Biochemist: The target is a toxin from Gammaproteobacteria, with this sequence: MYKLSNKAAEDFGGIYEYTFLNFGEQQADRYVEEMEASLNTLSGSPMIGRECSEIGPGIRRHDHHKHAFFYRIREQDIFILRILHQQMDPLLHLM

The starting nanobody, numbered sequentially along its chain, is: QVQLQESGGGLVQAGGSLRLSCAASGYTDNIYIMAWYRQAPGKEREFVAAIFLGHITRYADSVKGRFTISRDNAKNTVYLQMNSLKPEDTAVYYCAASSSVGFSSIDYWGQGTQVTVSS

Structure prediction before any mutation:
């Protein structure tokens, strides 16, 4: 099970809107399905992300295509903090 | 636990309009999709419209230009404005919600509201 922070939900919506405007509805829908499949995989195997202690204690990173999921493992779920493009500096955007 | 309650169904003449409402209650903070589906007798339940992350909208081809989905964030209520209604729109309309960001899974269903369009 995964849960999105408010900021991660905004990240997700922005990615969908960007993809929709630049590549159309079908491509945006496909990318959303792929991202959710990746979130489900991550929920089932939360330790596959690498530790990013330089960003904060307990923060892990998992990459999927052009984006990175930053998350913490919690007792009942994974908590998605941000979804950032791979080229973005997480220290500048992790607010 | 999320509960969905539809209202606004009824009998309407072809060419008329109807507005459906769906009020969501309970733990709604993790609801990322709210949608409308419909089911005519003897047919599979089919997608009608969705509102994603509170503002991104999608429609089935059969209702584009006639139906509008909207959300009142203050009331956790989603609306379906149905204009230029046709007999083919006759169905039970279901409110749906998902705690997943993907469009393929629905976690919560309302009980449905009947819409009947007479010719």
């Amino acid at each position: 099970m995964y849960k999105l922070s408010n900021k991660a939900a905004e990240d997700f919506g922005g990615i969908y809107e960007y993809t929709f405007l630049n590549f159309g509805e079908q491509q945006a829908d496909r990318y959303v399905e792929e991202m959710e499949a990746s979130l489900n995989t991550l929920s089932g195997s939360p330790m596959i992300g690498r530790e990013c202690s330089e960003i904060g204690p307990g923060i892990r990173r998992h990459d999927h295509h052009k984006h990175a999921f930053f998350y913490r493992i919690r007792e009942q779920d994974i908590f998605i903090l941000r979804i950032l493009h791979q080229q973005m500096d997480p220290l500048l955007h992790l607010m | 636990q999320v509960q969905l309650q539809e209202s606004g169904g009824g009998l309407v003449q072809a060419g008329g309009s109807l507005r459906l409402s769906c009020a969501a209650s309970g733990y709604t903070d993790n609801i990322y999709i709210m949608a409308w589906y419909r089911q005519a007798p003897g047919k599979e339940r089919e997608f009608v419209a969705a509102i994603f992350l509170g503002h991104i909208t999608r429609y089935a081809d059969s209702v584009k230009g006639r139906f509008t989905i909207s959300r009142d964030n203050a009331k956790n209520t989603v609306y379906l404005q149905m204009n230029s209604l046709k007999p083919e729109d006759t169905a039970v309309y279901y409110c749906a919600a998902s705690s997943s960001v993907g469009f393929s899974s629905i976690d919560y269903w309302g009980q449905g509201t009947q819409v009947t369009v007479s010719s």

Structural biologist: Every structure and outcome here comes from computer predictions, not from measurement.

Biochemist: Were the binder to carry I56F and R58Y, how would it fare against the starting design?

Structural biologist: Likely far worse. In the binder's CDR2 loop, Ile56 rests against the target's Tyr16 and Glu17, while Arg58 forms salt bridges with its Glu25 and Asp29. The mutant has no reliable placement, plausibly because tyrosine offers that acidic pair no positive charge. The starting sequence remains the working design.

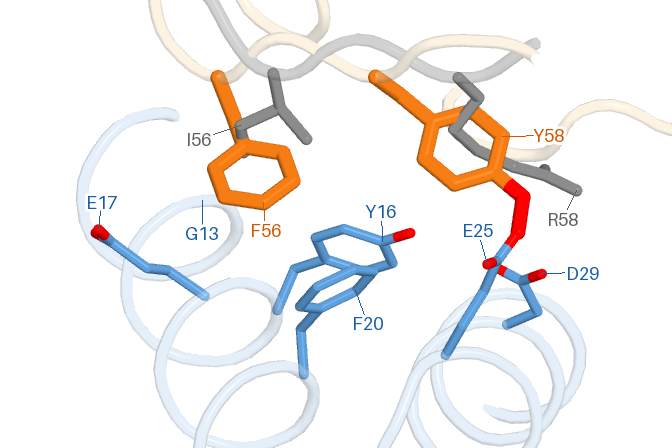
R58Y and I56F near target Tyr16, Glu17, Glu25 and Asp29, with old side chains gray, new ones orange and target residues blue. These views use one predicted model apiece and draw its polar contacts as dashes; the description keeps to bonds found in a majority of the models.

Biochemist: What do Y32W and F52L do to the interaction?

Structural biologist: They are predicted to loosen it greatly, and neither is kept. The binder's Tyr32, in CDR1, lies against target Leu4 and hydrogen-bonds to its backbone, while binder Phe52, in CDR2, meets target Tyr16. Losing the hydroxyl or the phenyl ring could matter, but the new arrangement is too uncertain to tell.

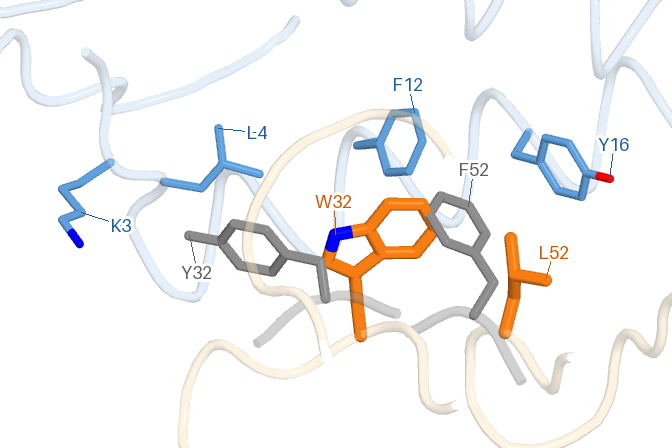
Y32W and F52L with target Lys3, Leu4, Phe12 and Tyr16.

Biochemist: Is binding gained or reduced with R58F, S100F and F103V?

Structural biologist: Sharply reduced, in the prediction, with no convincing complex. Besides Arg58's charge, the binder gives up two CDR3 features: the Ser100 hydroxyl that bonds to target Glu36, and the Phe103 ring that covers target Val32. Any of these losses might be responsible.

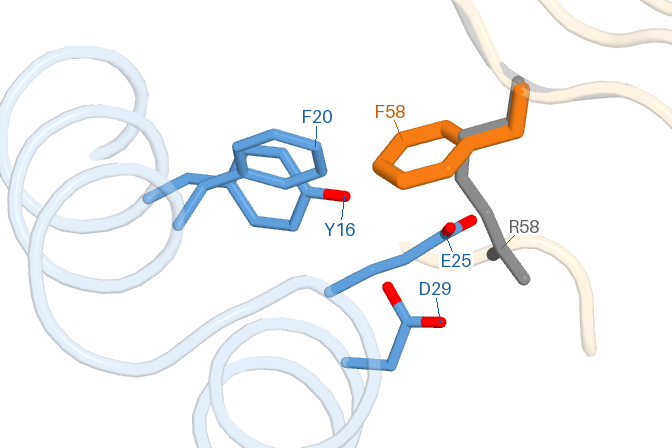
R58F laid onto the earlier design's pose, near target Glu25 and Asp29.

Biochemist: Is binding diminished in the design with N30G, I56Q and V101D?

Structural biologist: Yes, predicted binding is much diminished, and no clear pose emerges. Beforehand, binder Asn30 touches target Lys3, and binder Ile56 lies on the helix bearing target Tyr16. Binder Val101 nestles against the target's Phe12 and Glu36, with a backbone hydrogen bond to its Tyr2. Aspartate probably sits poorly between an aromatic ring and another acid, though the other mutations also remove packing surface.

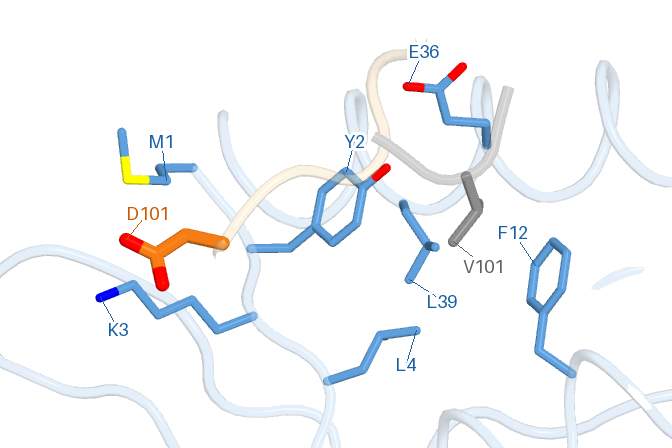
V101D overlaid on the earlier pose, among target Tyr2, Leu4, Phe12 and Glu36.

Biochemist: A colleague thinks the design with F52W and S99Y binds more poorly. Is that true?

Structural biologist: No, it is predicted to bind more strongly, and it becomes the working design. The contacts don't explain why. Binder Trp52 loses the phenylalanine's contact with target Tyr16 and finds no steady partner, while binder Tyr99, replacing an unengaged CDR3 serine, only grazes target Tyr2.

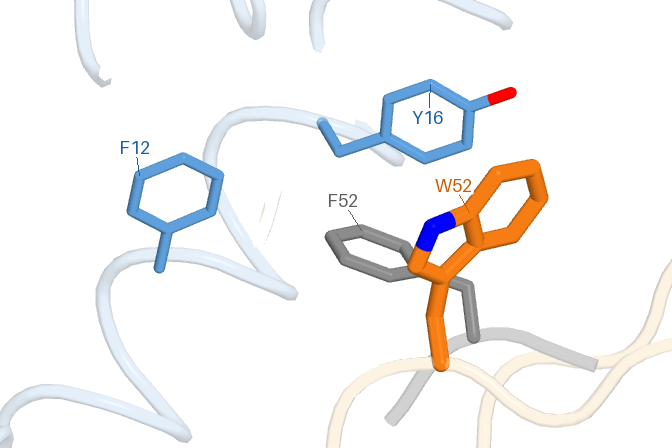
F52W beside target Phe12 and Tyr16.

Biochemist: How would I56V and V101I fare on top of those two mutations?

Structural biologist: Likely worse, so they are dropped. The shorter binder Val56 keeps target Gly13 and Tyr16 but no longer reaches Glu17. Binder Ile101 still meets target Phe12 and Glu36 but loses the backbone bond to Tyr2, and binder Leu53 comes away from target Phe12. The interface seems to thin in several places, and neither mutation can be singled out.

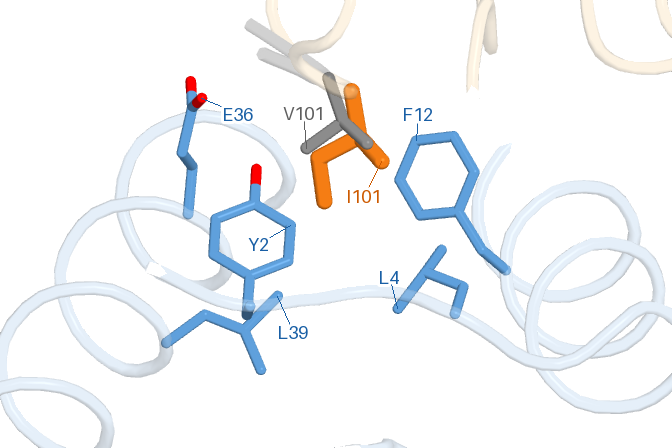
V101I with target Tyr2, Leu4, Phe12, Glu36 and Leu39.

Biochemist: Tell me what N30D and L53I do to the interaction.

Structural biologist: They loosen the modelled interaction. Binder Asp30 stays against target Lys3 and adds a salt bridge to it, and binder Ile53, in CDR2, touches target Ala9 as well as the leucine's partner, Phe12. Those apparent gains leave the decline unexplained, and they show that an added salt bridge need not mean a better design.

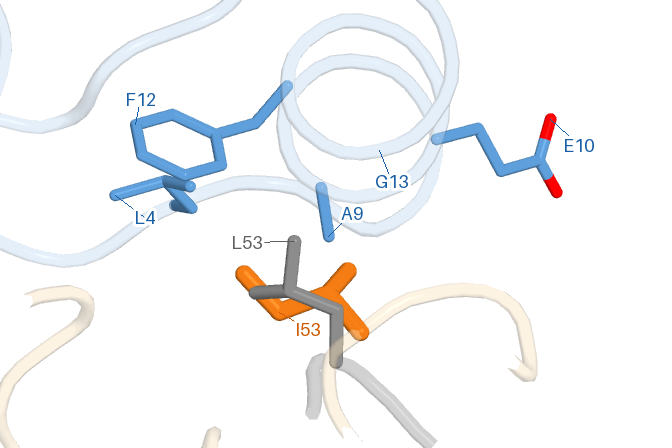
L53I near target Ala9, Glu10, Phe12 and Gly13.

Biochemist: With Y32R and L53T, is binding gained or reduced?

Structural biologist: Greatly reduced, by prediction, and the binder finds no definite position. Its Tyr32 and Leu53 had been lying against the target's Leu4 and Phe12, respectively. A charged arginine and a small polar threonine are probably poor company for that hydrophobic patch.

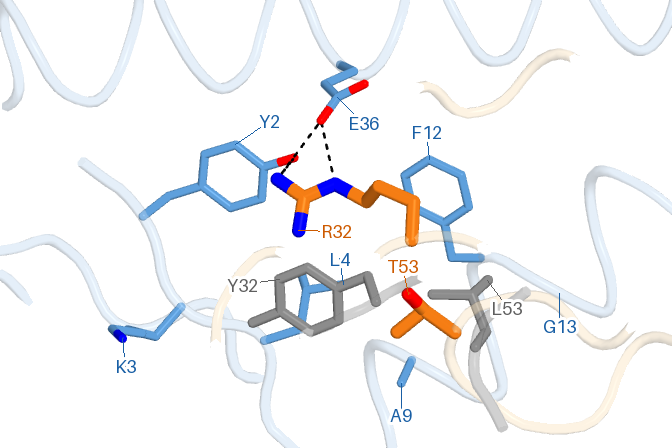
Y32R and L53T with target Lys3, Leu4, Ala9 and Phe12.

Biochemist: Do L53K, I56V and V101I together diminish binding?

Structural biologist: Yes, it is expected to fall steeply. I56V and V101I were already unfavorable as a pair, yet still gave a defined complex. Adding L53K leaves none, which suggests that lysine is unwelcome where the binder's leucine touched target Phe12.

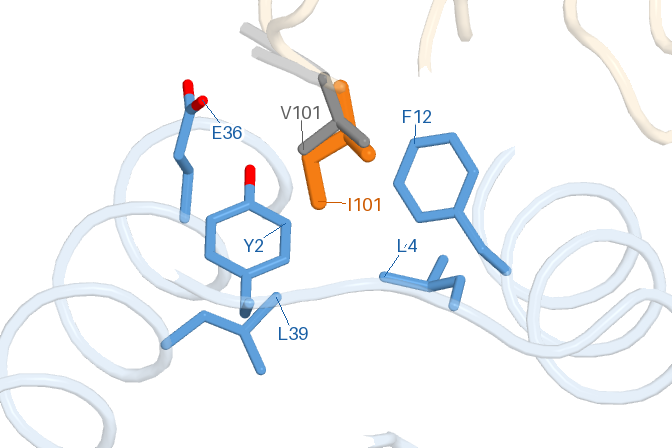
V101I amid target Tyr2, Phe12, Glu36 and Leu39.

Biochemist: My colleague suspects that N30T, Y32R and V101W make a poorer binder. What is your opinion?

Structural biologist: The prediction agrees, by a wide margin. The original residues engage the target's Tyr2, Lys3 and Leu4 strand, with binder Val101 also against target Phe12 and Glu36. The replacements have no trustworthy contacts to read, but arginine may be repelled by target Lys3, and tryptophan may be too large for the valine's space.

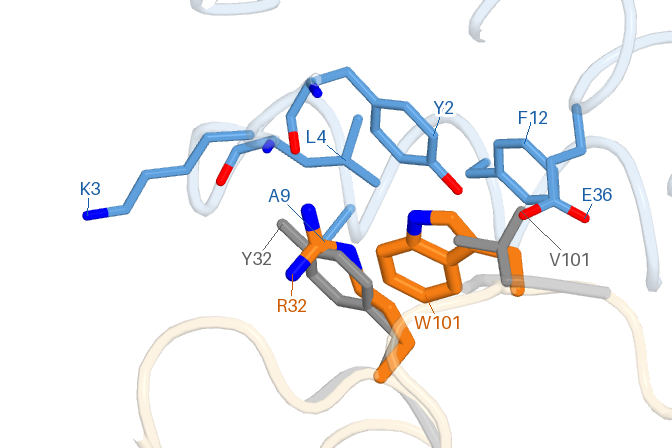
V101W and Y32R laid onto the earlier pose, by target Tyr2, Lys3, Leu4 and Phe12.

Biochemist: Were the binder to carry N30T, L53F and R58Y, how would it compare with the working design?

Structural biologist: Likely much worse, with its position unresolved. Binder Asn30 and Leu53 had contacted target Lys3 and Phe12, and both fits could be disturbed. The clearest chemical loss, though, is the arginine that paired with target Glu25 and Asp29.

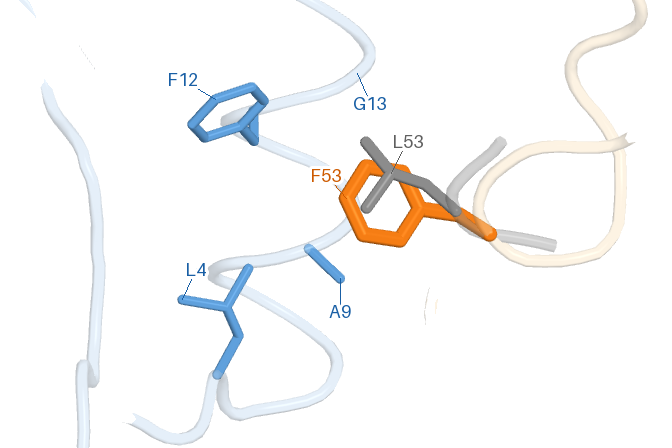
L53F alongside target Leu4, Ala9, Phe12 and Gly13.

Biochemist: What happens to the interaction with R58N, S100Y and G102Y?

Structural biologist: It is computed to loosen severely, leaving no dependable pose. The binder's Ser100 and the backbone of its Gly102 both hydrogen-bond to target Glu36 in the working design. Two tyrosines might crowd or reshape that stretch of CDR3, and a neutral Asn58 cannot replace the binder's salt bridges.

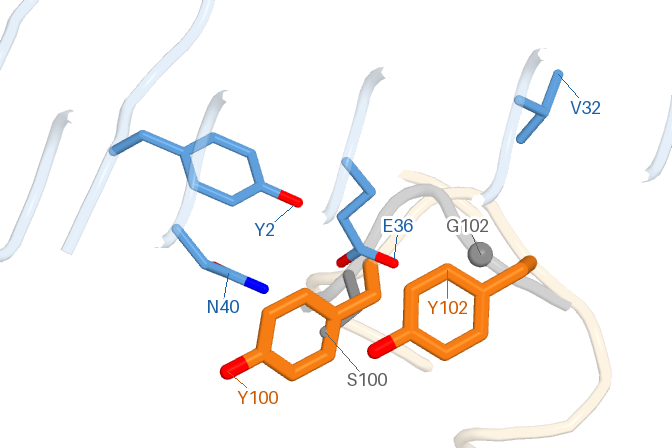
G102Y and S100Y superimposed on the earlier pose, near target Tyr2, Val32, Glu36 and Asn40.

Biochemist: Do N30D, L53Y and R58S raise or reduce binding?

Structural biologist: They reduce predicted binding drastically, and the complex is left undefined. The binder's Asn30 and Leu53 had met target Lys3 and Phe12, and its Arg58 the acidic pair. Serine has neither arginine's reach nor its charge, which could be enough, but the separate effects are hidden in the combination.

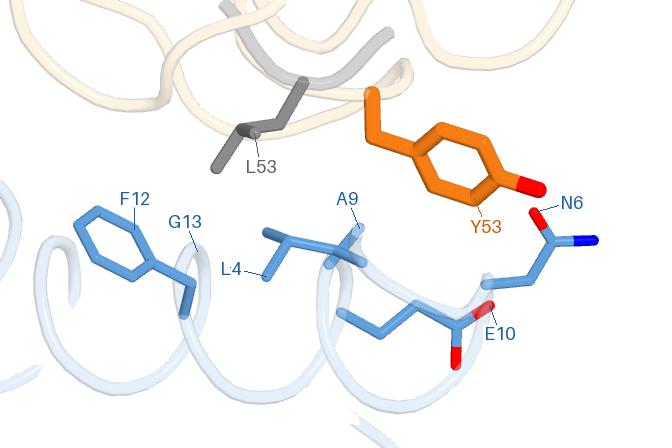
L53Y with target Asn6, Ala9, Glu10 and Phe12.

Biochemist: Is binding diminished with N30Y, S100M and G102D?

Structural biologist: Yes, heavily, in the prediction, and there is no firm placement. Binder Asn30 had touched target Lys3, but I suspect the CDR3 mutations more. Methionine lacks the hydroxyl that bonded to target Glu36, and aspartate brings a negative charge where glycine's backbone met that same acid.

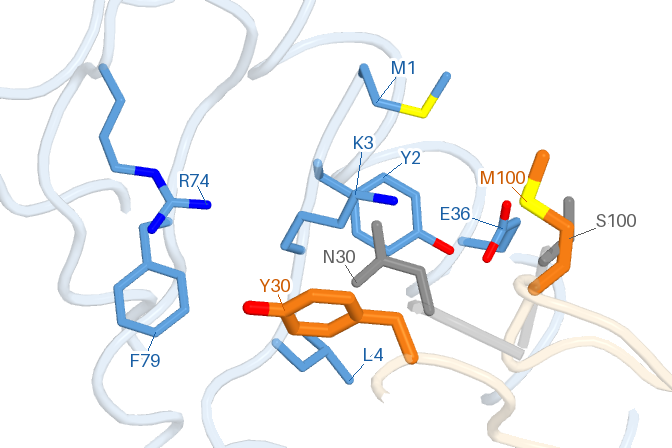
N30Y and S100M near target Tyr2, Lys3, Glu36 and Phe79.

Biochemist: Is my colleague justified in expecting poorer binding from I56Y, R58F and V101W?

Structural biologist: Yes, it is predicted to be far poorer, without a credible pose. Aromatic rings replace the binder's isoleucine on target Gly13, Tyr16 and Glu17, its arginine at the acidic pair, and its valine by target Phe12. Crowding and lost charge are both reasonable explanations.

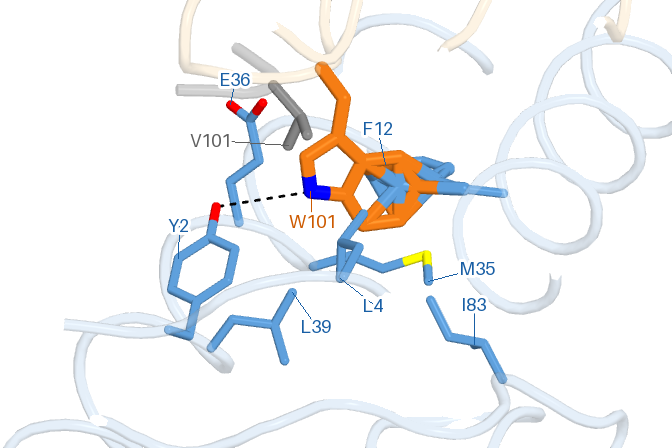
V101W among target Leu4, Phe12, Met35, Glu36 and Leu39.

Biochemist: How would a design carrying D29Y, R58H and G102R fare?

Structural biologist: Likely far worse, and it cannot be placed with confidence. The binder's own Asp29, in CDR1, has no lasting target contact to lose. However, a mostly neutral histidine is a weak substitute for arginine opposite the target's Glu25 and Asp29, and replacing binder Gly102 may disturb its backbone bond to target Glu36.

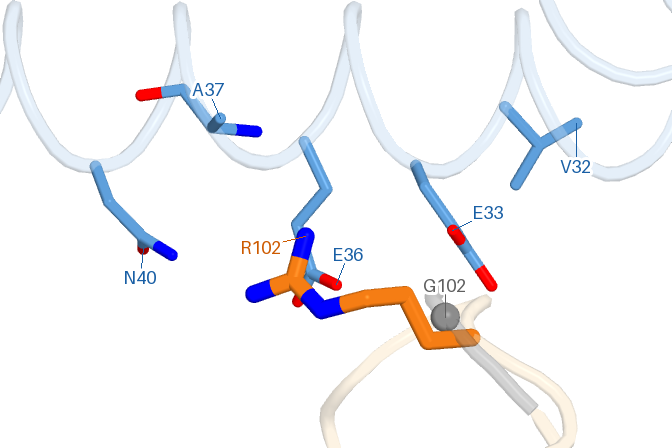
G102R set onto the earlier pose, near target Val32, Glu33, Glu36 and Asn40.

Biochemist: What do N30Y and S104R do to the interaction?

Structural biologist: Nothing notable; the predicted interaction holds, and the working design stays as it is. Binder Tyr30 leans on target Lys3 as the asparagine did. In CDR3, binder Arg104 turns the serine's glancing contact with target Glu33 into a salt bridge, perhaps one too exposed to water to add much.

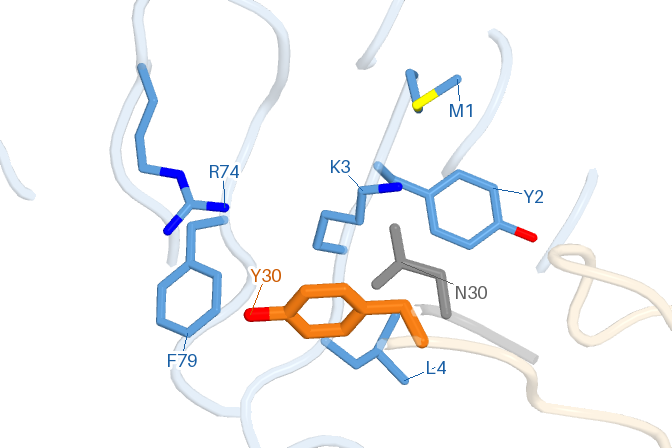
N30Y beside target Lys3, Leu4, Arg74 and Phe79.

Biochemist: Is binding gained or reduced with Y32N, L53Y and V101I?

Structural biologist: Gained, by a large predicted margin, and all three mutations are kept. The binder shifts on the target. Its Asn32 only brushes target Leu4 and Ala9, giving up the tyrosine's hydrogen bond, and its Tyr53 lies along target Asn6, Ala9 and Glu10, whereas leucine met Phe12. Its Ile101 retains the valine's contacts, including the backbone bond, and also reaches target Leu4, Met35 and Leu39.

Elsewhere, binder Asn30 trades target Lys3 for Phe79, binder Ile56 trades target Glu17 for Phe12, and binder Tyr99 settles against target Lys3. Since L53Y and V101I both appear in poorer designs too, the benefit seems to depend on the combination. Perhaps the smaller residue at 32 lets the isoleucine sink deeper.

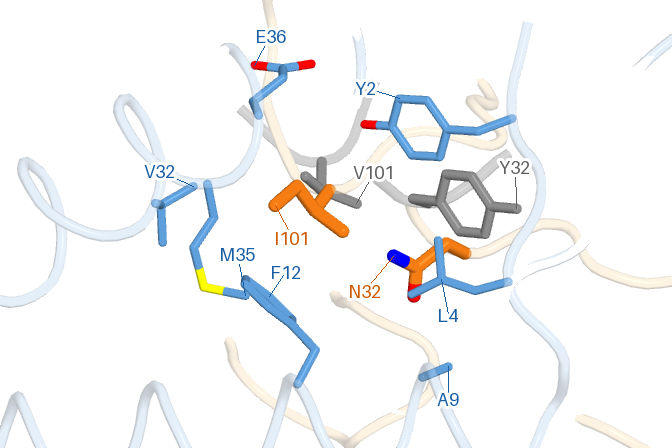
V101I and Y32N with target Tyr2, Leu4, Ala9, Phe12, Met35 and Glu36.

Biochemist: Which design is best overall?

Structural biologist: That one, which carries Y32N, F52W, L53Y, S99Y and V101I and is predicted to bind far better than the start. Its sequence is: QVQLQESGGGLVQAGGSLRLSCAASGYTDNINIMAWYRQAPGKEREFVAAIWYGHITRYADSVKGRFTISRDNAKNTVYLQMNSLKPEDTAVYYCAASYSIGFSSIDYWGQGTQVTVSS

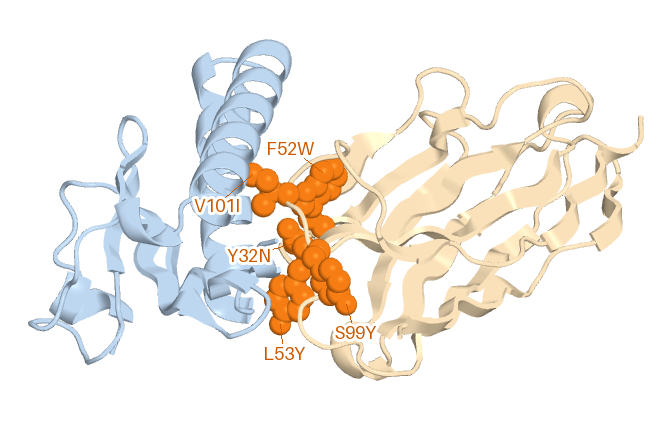
The whole final complex, with the target pale blue, the binder pale orange and side chains that differ from the start as orange spheres.

Biochemist: So what does this target want from a binder?

Structural biologist: The predictions favor a hydrophobic center with polar contacts around it. In the confidently modelled final complex, the binder's branched, aliphatic Ile101 fits among target Leu4, Phe12, Met35, Glu36 and Leu39, with its backbone bonded to Tyr2. Binder Trp52 and Ile56 also close around target Phe12, the isoleucine extending to Gly13 and Tyr16. Binder Tyr53 covers the start of that helix, a fit favored in company with Ile101 and a small Asn32.

At the edges, binder Tyr99 lies on target Met1 and Lys3, binder Asn30 bonds to the backbone of target Leu4, and binder Ser104 now supplies the hydrogen bond to target Glu36, while binder Ser100 rests on target Tyr2. The predictions also favor keeping binder Arg58 opposite target Glu25 and Asp29. Every design without it fares far worse, although it is never changed alone.

With the same caution about combined mutations, they argue against aspartate or tryptophan at binder position 101, arginine or tryptophan at 32, lysine or threonine at 53, and larger residues in place of Ser100 and Gly102.